Nanobody substitutions against an HTH arsR-type domain-containing protein from Pseudomonadota

Target sequence: MIDVDLAHKALAHPFRRIVLRWLKAPDTLLANAARLRSQHGVPLSSIAARSGLSQSTVSAHIAVLCEAGLIVATQVGQWRFVARDDSGIAAFVAQVVSDL

Starting nanobody sequence, numbered sequentially rather than by an antibody scheme: QVQLQESGGGLVQPGGSLRLSCAASGTTLGDFRTGWYRQAPGKERELVASITSTGFTSYAESVEGRFTISRDNVKNTLYLQMNSLKPEDTAMYYCRDYFWGSWGQGTQVTVSS

A model of the two together, with the target as the first chain:
Amino acid sequence: MIDVDLAHKALAHPFRRIVLRWLKAPDTLLANAARLRSQHGVPLSSIAARSGLSQSTVSAHIAVLCEAGLIVATQVGQWRFVARDDSGIAAFVAQVVSDL
Amino acid sequence: QVQLQESGGGLVQPGGSLRLSCAASGTTLGDFRTGWYRQAPGKERELVASITSTGFTSYAESVEGRFTISRDNVKNTLYLQMNSLKPEDTAMYYCRDYFWGSWGQGTQVTVSS
């Protein structure tokens, strides 16, 4: 119940939905980081660059998506990577299909 | 630098219990959602249980009623109490913080007669 509420609240914001869509096709966000993507996802800086938002603004949106269980973030040195949590997203989608 | 160290795995008979621990440094586990994942040989890593920053828990259907996730903010440690263990629970178990974390080495749980 509460996890479904967090996911719905997280997805009520258009930019957070866009982030999830971009993370389905991460090659469109990356220049030379494709090798690192396979392990950790895309750099937060790539999301900021594509969106035109500051890194701090993007980080705040990422935190909301993380708390909702829809994405995970990984710190590697100075780089911060973001990826979908496929298990969490699948569980949410299954619940939506079941209830609606 | 976030570091998470899993421990508490081992060999146990069906119906037995184990308590896994995940000690964290470089992050405060209560600040973000954290969770336990497992990976059986030849399978993808799957979420087993998670707990939000405010303490709400969720479980995979296959473990609900048998496993309990909890967090000790004083010790900065995440736990997974595993009861009524079955052979299908055999896997490498990993913890992570959703916002800062990375995958560690894990701790092996083996359930067999």

All structures and binding effects here are computed estimates that no experiment has tested.

1. The starting nanobody is the template, meaning the best design so far. Its Ser53 (CDR2) hydrogen-bonds to target Glu67, and its Gly101 (CDR3) grazes target Ala73, Thr74 and Gln75. Do p.Ser53Asn and p.Gly101Trp help or hurt? They hurt predicted binding badly. The mutant has no reliable pose, perhaps because tryptophan cannot fit where glycine lies against the target strand.

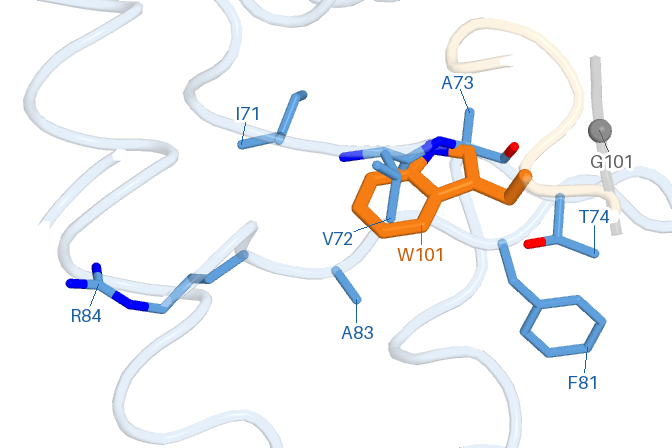
Binder p.Gly101Trp is overlaid on the template pose near target Ala73 and Thr74, with the old side chain gray, the new one orange and target residues blue. Here and below, any dashes link polar atoms that lie close in one sampled model; a bond that most other predictions lack is treated as absent in the text.

2. In CDR2, Phe56 packs against target Ile2 and Ser58 brushes target Asp3. Should p.Phe56Ser with p.Ser58Leu be considered a gain-of-binding variant? No, it is predicted to lose binding. Its placement is uncertain, so contacts cannot explain the loss.

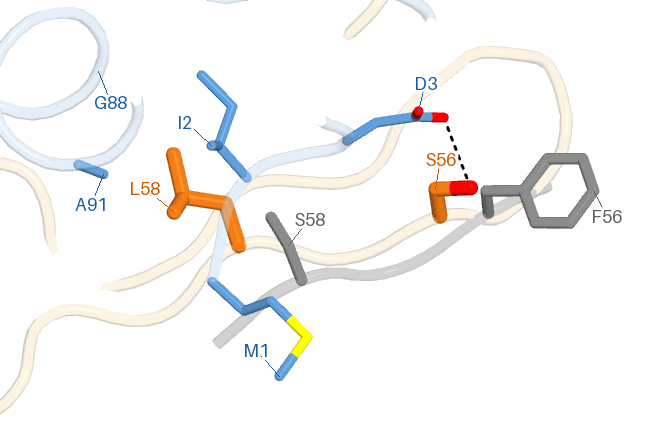
Binder p.Ser58Leu and p.Phe56Ser are shown with target Met1, Ile2 and Asp3.

3. Ser58 only skims target Asp3, and Gly101 the target strand at Ala73 to Gln75. Would p.Ser58Tyr and p.Gly101His strengthen the binder's grip? No, the predicted grip is far weaker, with no dependable pose. Both large losses so far put a ring at 101, which suggests crowding there.

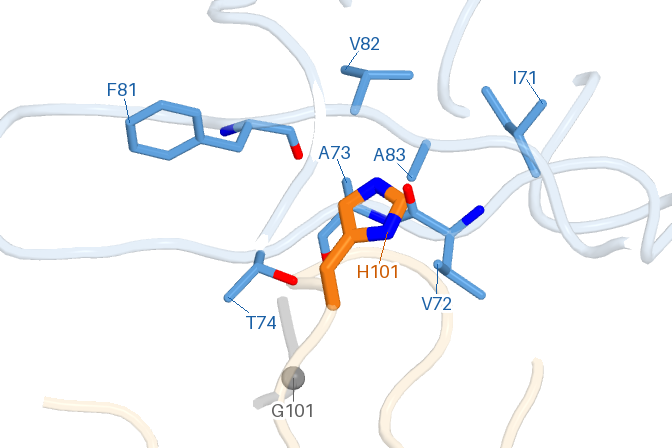
Binder p.Gly101His is overlaid on the template pose near target Val72, Ala73 and Thr74.

4. Arg33 (CDR1) hydrogen-bonds to target Glu67 and packs against it and Gly69. Tyr98 (CDR3) rests on target Cys66, Gly69 and Val72, pairs backbones with Ala73 and hydrogen-bonds to Asp85. Hypothetically, would p.Arg33Val and p.Tyr98Met make binding worse or better? Much worse, by prediction. No convincing complex forms. Neither new side chain can replace the old one's hydrogen bonding, and either loss could be responsible.

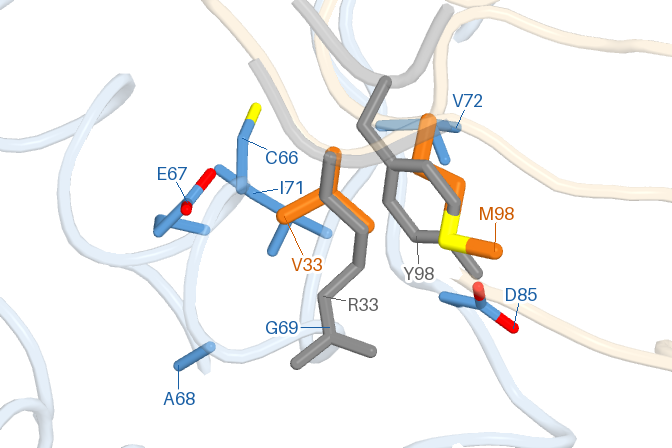
Binder p.Arg33Val and p.Tyr98Met are overlaid on the template pose near target Cys66, Glu67, Val72 and Asp85.

5. In CDR3, Arg96 hydrogen-bonds to target Thr74 and the Ala73 backbone, while Asp97 grazes target Ala73. Do p.Arg96Tyr and p.Asp97Leu help or hurt? They hurt modeled binding severely, leaving the pose unresolved. A rigid ring may fit poorly at 96, or Asp97 may help shape the loop.

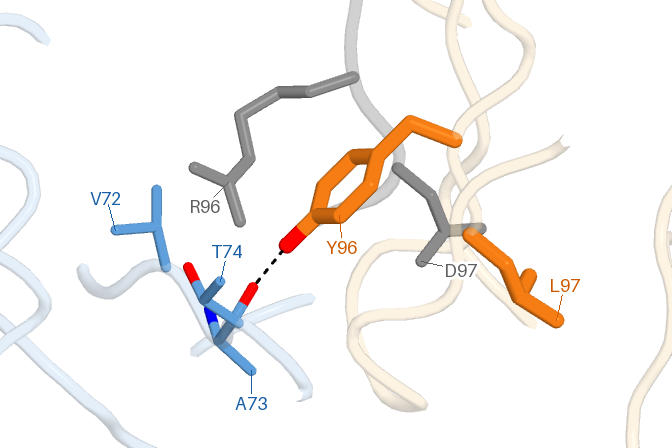
Binder p.Arg96Tyr and p.Asp97Leu are shown with target Val72, Ala73 and Thr74.

6. Ser53 bonds to target Glu67, and Tyr98 spans target Cys66, Val72 and Asp85. Is p.Ser53Gly with p.Tyr98Arg a gain-of-binding variant? No, a large loss is predicted, without a trustworthy pose. Arginine could in principle pair with target Asp85, but it probably replaces the ring poorly on the nonpolar surface. Glycine also removes a bonding hydroxyl.

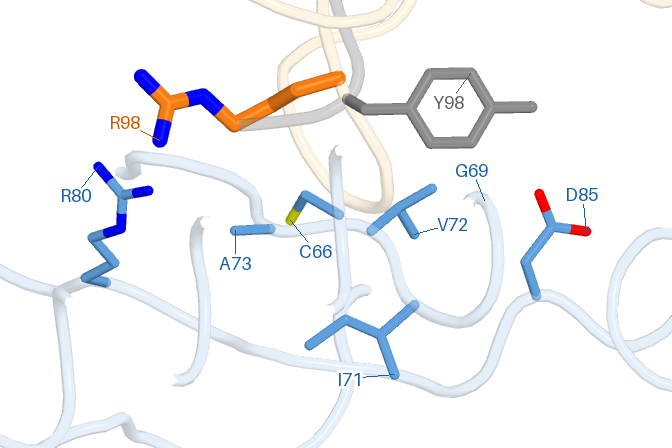
Binder p.Tyr98Arg is overlaid on the template pose near target Cys66, Val72 and Asp85.

7. Ser58 brushes target Asp3. Phe99 (CDR3) packs against target Ile62, Ala63, Cys66 and Arg80, and its backbone bonds to Arg80. Would p.Ser58Phe and p.Phe99Tyr tighten the grip? No, predicted binding stays roughly where it was, and neither is kept. Phe58 reaches target Ile2 and Ala91, and Gly101 pairs backbones with target Ala73. Tyr99 bonds to target Ser59 but gives up packing on Ile62 and Cys66, so gains and losses may cancel.

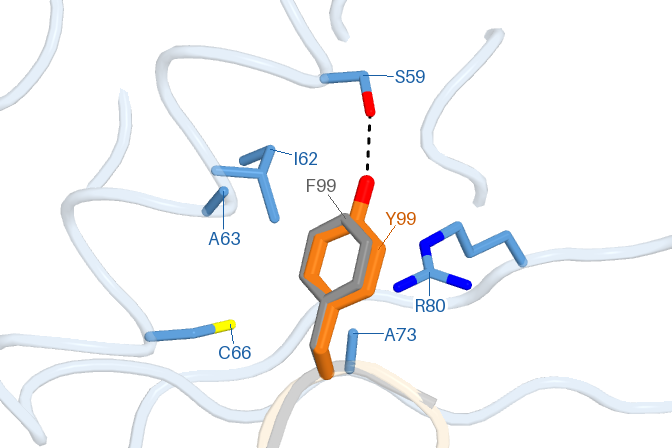
Binder p.Phe99Tyr is shown with target Ser59, Ile62, Ala63, Cys66 and Arg80.

8. Ser58 has little contact with target Asp3, whereas Arg96 bonds to target Ala73 and Thr74. Would p.Ser58Leu and p.Arg96Val make binding worse or better? Far better in the model, and this mutant becomes the template. Leu58 packs against target Ile2, while Val96 only grazes target Val72 and Ala73. In the binder framework, Trp103 takes over the bonds to target Ala73 and Thr74, and Leu47 meets target Ser87. The smaller valine may allow closer seating, though neither substitution is tested alone.

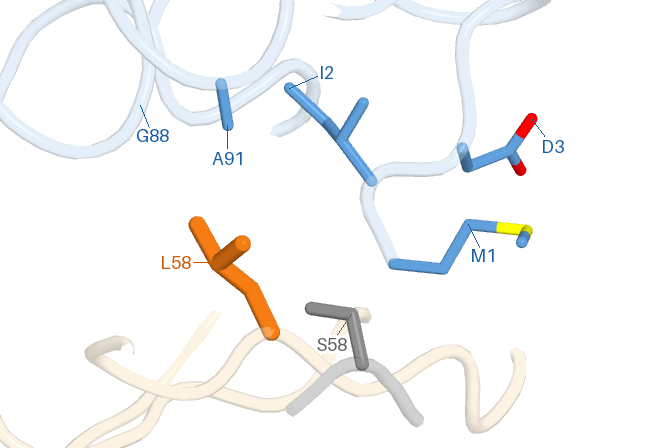
Binder p.Ser58Leu is shown with target Ile2, Asp3 and Ala91.

9. Thr57 (CDR2) brushes target Met1. Tyr98 packs against target Cys66 and Val72 and bonds to Ala73 and Asp85. Do p.Thr57Ser and p.Tyr98Phe help or hurt? They hurt greatly in the prediction, and no firm pose emerges. Phenylalanine keeps the ring but lacks the hydroxyl, hinting that the bond to target Asp85 matters, although Ser57 may contribute.

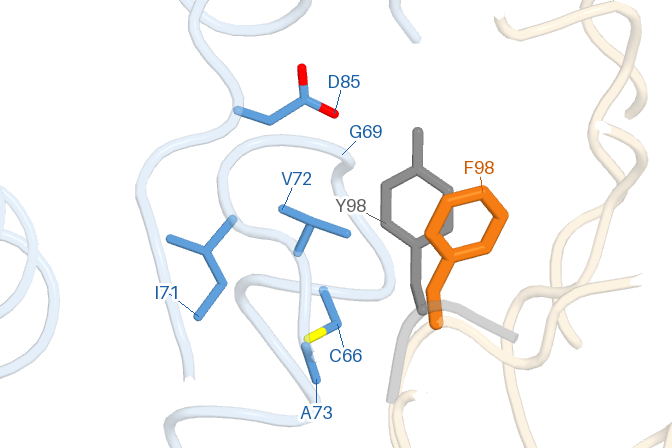
Binder p.Tyr98Phe is shown with target Cys66, Val72, Ala73 and Asp85.

10. Phe32 (CDR1) skims target Glu67, and Tyr98 links target Cys66, Val72, Ala73 and Asp85. Does p.Phe32His with p.Tyr98Glu count as a gain-of-binding variant? No, it is expected to lose much of its binding. His32 remains marginal. Glu98 keeps the target Val72 and Ala73 contacts, and framework Tyr37 gains packing on Val72. However, Glu98 loses target Cys66 and puts a negative charge beside target Asp85, so repulsion is a likely cause.

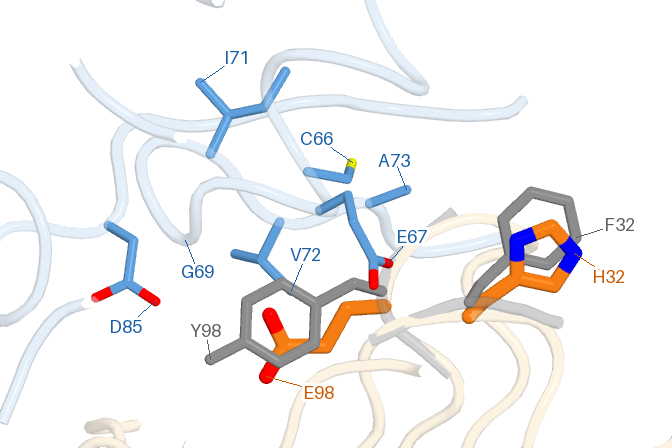
Binder p.Tyr98Glu and p.Phe32His are shown with target Glu67, Val72 and Asp85.

11. Phe32 lies lightly against target Glu67, and Trp100 (CDR3) packs against target Arg80. Would p.Phe32His and p.Trp100Tyr strengthen the grip? No, modeled binding is about the same, and the template stays. His32 still skims target Glu67, and Tyr100 merely brushes target Gln75 and Arg80. The tryptophan's packing seems dispensable, and tolerance of His32 points to Glu98 as the problem in mutant 10.

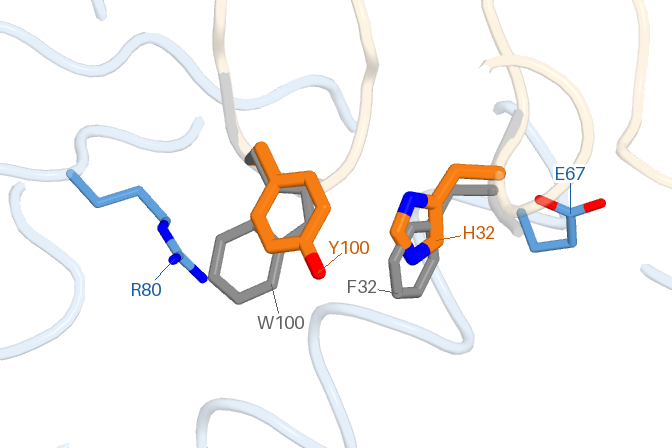
Binder p.Trp100Tyr and p.Phe32His are shown with target Arg80 and Glu67.

12. Thr52 (CDR2) grazes target Leu6 and Glu67, as Val96 does target Val72 and Ala73. Would p.Thr52Lys and p.Val96Phe leave binding worse or better? Much worse, the model suggests, with no settled pose. As in mutant 5, a ring at 96 may crowd the target strand, but the long Lys52 could also interfere.

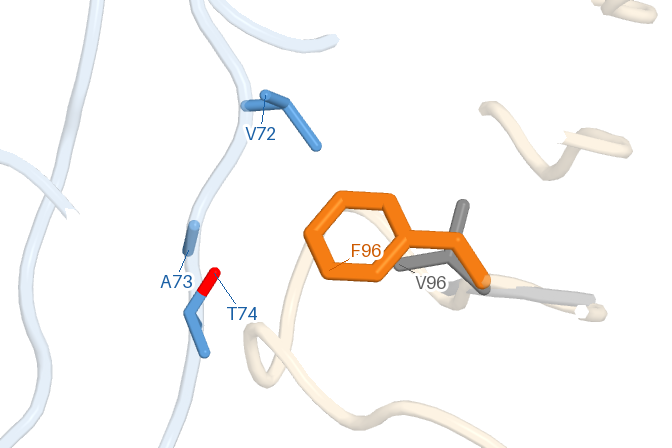
Binder p.Val96Phe is overlaid on the template pose near target Val72, Ala73 and Thr74.

13. Trp100 leans on target Arg80, and Gly101 now pairs backbones with target Gln75. Do p.Trp100Gln and p.Gly101Gln help or hurt? They sharply hurt predicted binding, and the pose is unreliable. Since position 100 has tolerated a change, suspicion falls on 101, where even a flexible side chain may obstruct backbone pairing.

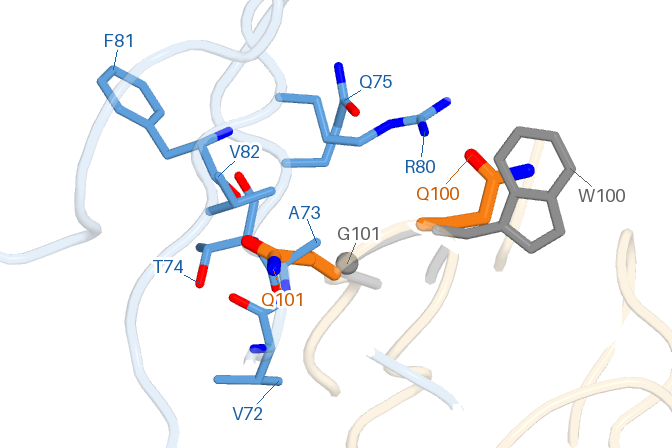
Binder p.Trp100Gln and p.Gly101Gln are overlaid on the template pose near target Gln75 and Arg80.

14. Ser53 hydrogen-bonds to target Glu67, and Phe56 now packs against target Asp3. Should p.Ser53Lys with p.Phe56Ser be considered a gain-of-binding variant? Yes, it gains predicted binding and becomes the template. Lys53 keeps the backbone bond to target Glu67 and packs against that residue, while Ser56 hydrogen-bonds to target Asp3. Both plausibly suit these acidic neighbors. Ser56 and Leu58 fared poorly together in mutant 2, so their effect apparently depends on the surrounding sequence.

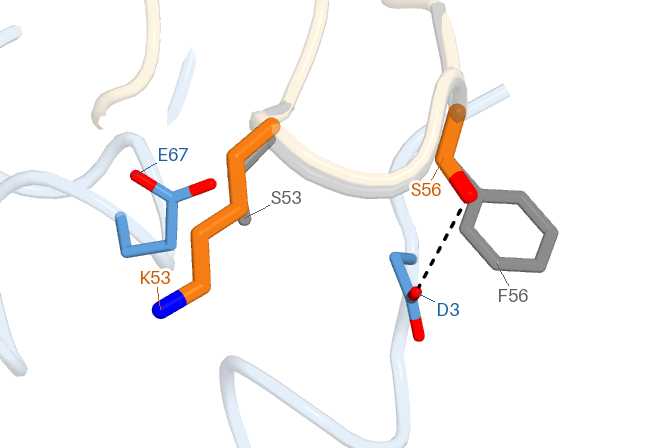
Binder p.Ser53Lys and p.Phe56Ser are shown with target Glu67 and Asp3.

15. Tyr59 (CDR2) brushes target Met1, and Gly101 bonds to the target Gln75 backbone. Would p.Tyr59Asn and p.Gly101Phe firm up the grip? No, the computed grip weakens greatly, and no credible pose is found. Every replacement of Gly101 so far accompanies a large loss, whatever its partner, which argues for a lack of room.

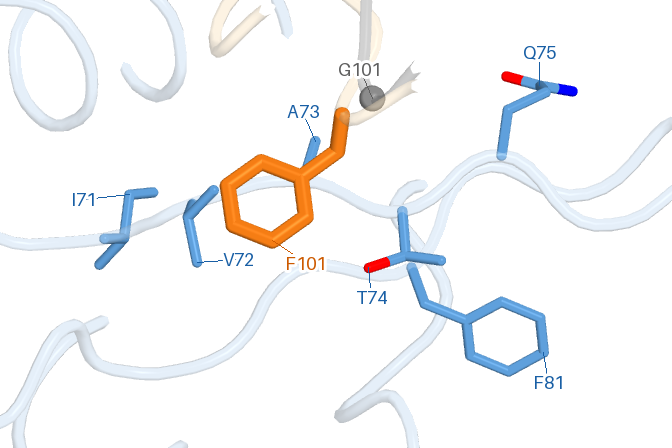
Binder p.Gly101Phe is overlaid on the template pose near target Ala73, Thr74 and Gln75.

16. Tyr59 skims target Met1, and Trp100 rests on target Arg80. Hypothetically, would p.Tyr59Gly and p.Trp100Gln make binding worse or better? Better, by prediction, and both enter the template. Gly59 makes no lasting contact, and Gln100 only grazes target Gln75 and Arg80, but binder Phe99 gains packing on target Ile62 and Cys66. Less bulk next door may let that ring settle onto the helix. The result also further implicates Gln101 in mutant 13.

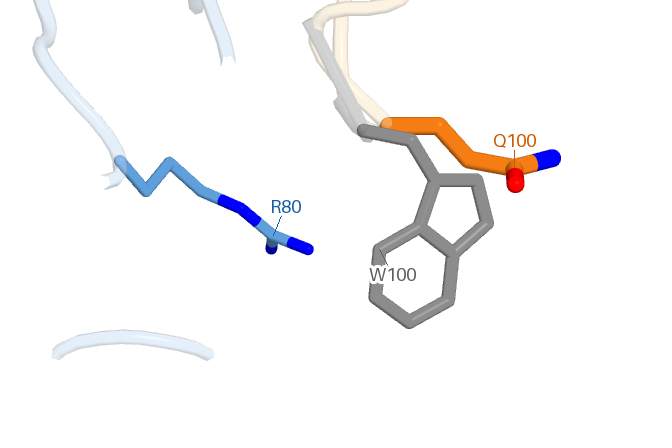
Binder p.Trp100Gln is shown with target Arg80.

17. Phe32 brushes target Glu67, and Phe99 covers target Ile62, Ala63 and Cys66. Do p.Phe32Trp and p.Phe99Ile help or hurt? They hurt, with a large predicted loss. Trp32 stays marginal, and Ile99 keeps target Ala63 and Cys66 but loses Ile62. Although binder Tyr37 picks up target Val72, the shorter, branched side chain probably covers the helix too poorly.

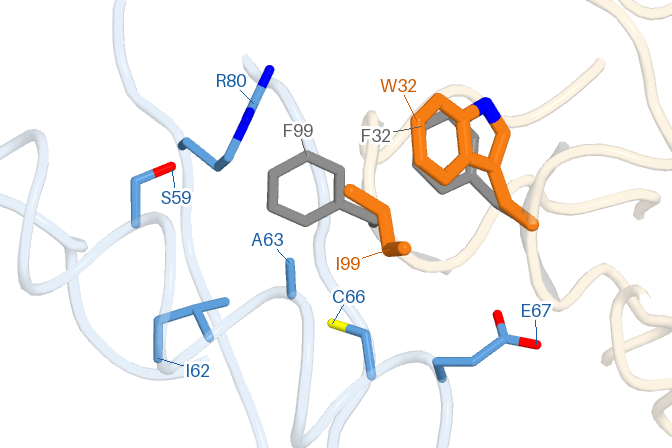
Binder p.Phe99Ile and p.Phe32Trp are shown with target Ile62, Ala63, Cys66 and Glu67.

18. Lys53 bonds to and packs against target Glu67, and Phe99 lies on target Ile62, Ala63 and Cys66. Is p.Lys53Ser with p.Phe99Arg a gain-of-binding variant? No, modeled binding drops steeply. Ser53 regains its earlier bond to target Glu67, but Arg99 leaves the helix and barely reaches target Arg80. Binder Phe32 moves onto target Ala63, Cys66 and Glu67, while Tyr98 loses target Ile71 and its backbone pairing with Ala73. Earlier templates tolerate Ser53, so a charge facing a nonpolar patch is the likelier cause.

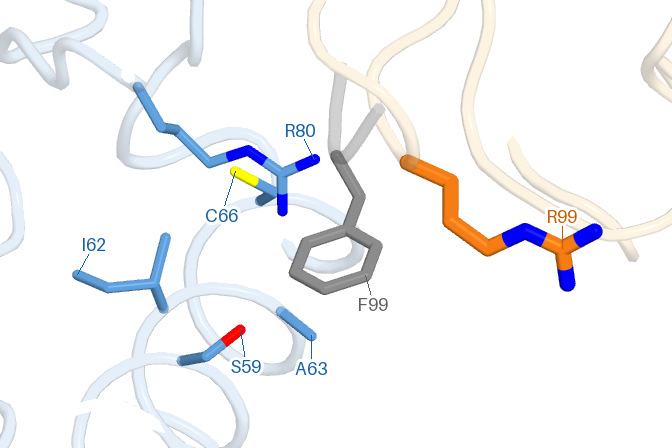
Binder p.Phe99Arg is shown with target Ile62, Ala63, Cys66 and Arg80.

The best design is mutant 16, which has a confident modeled interface and is predicted to bind far better than the start. It carries p.Ser53Lys, p.Phe56Ser, p.Ser58Leu, p.Tyr59Gly, p.Arg96Val and p.Trp100Gln.

Final sequence: QVQLQESGGGLVQPGGSLRLSCAASGTTLGDFRTGWYRQAPGKERELVASITKTGSTLGAESVEGRFTISRDNVKNTLYLQMNSLKPEDTAMYYCVDYFQGSWGQGTQVTVSS

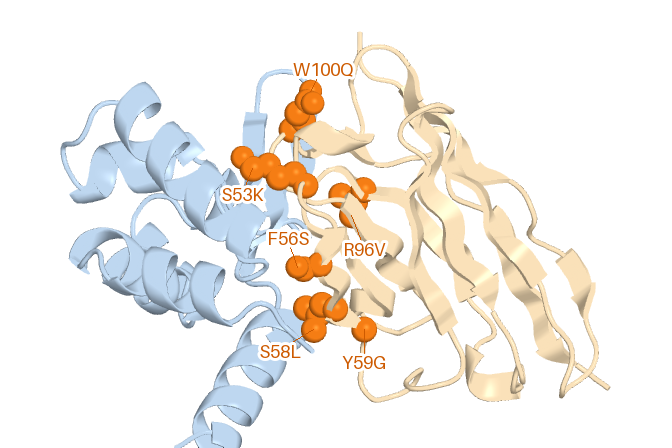
The whole final complex is shown with the target pale blue, the binder pale orange and side chains that differ from the start as orange spheres.

Against this target, the predictions favor a CDR3 that bridges a helix and the neighboring strand. Binder position 98 wants tyrosine, with a ring for target Cys66, Ile71 and Val72, a backbone that pairs with Ala73, and a hydroxyl for Asp85. Position 99 does best with an aromatic ring, with phenylalanine covering target Ile62, Ala63 and Cys66. Glycine at 101 and a compact residue at 96 appear to let the target strand meet the binder backbone and framework Trp103. Position 100 needs no ring.

Around this core, the models favor Arg33 and Lys53 at target Glu67, Tyr37 bonding to target Asp85, and nonpolar packing by Leu58 on target Ile2, Thr52 on target Leu6 and Leu47 on target Ser87. They disfavor added bulk at 101, rings at 96, loss of the tyrosine at 98, and charged side chains at 98 or 99. Because every mutant pairs two substitutions, these preferences remain inferences.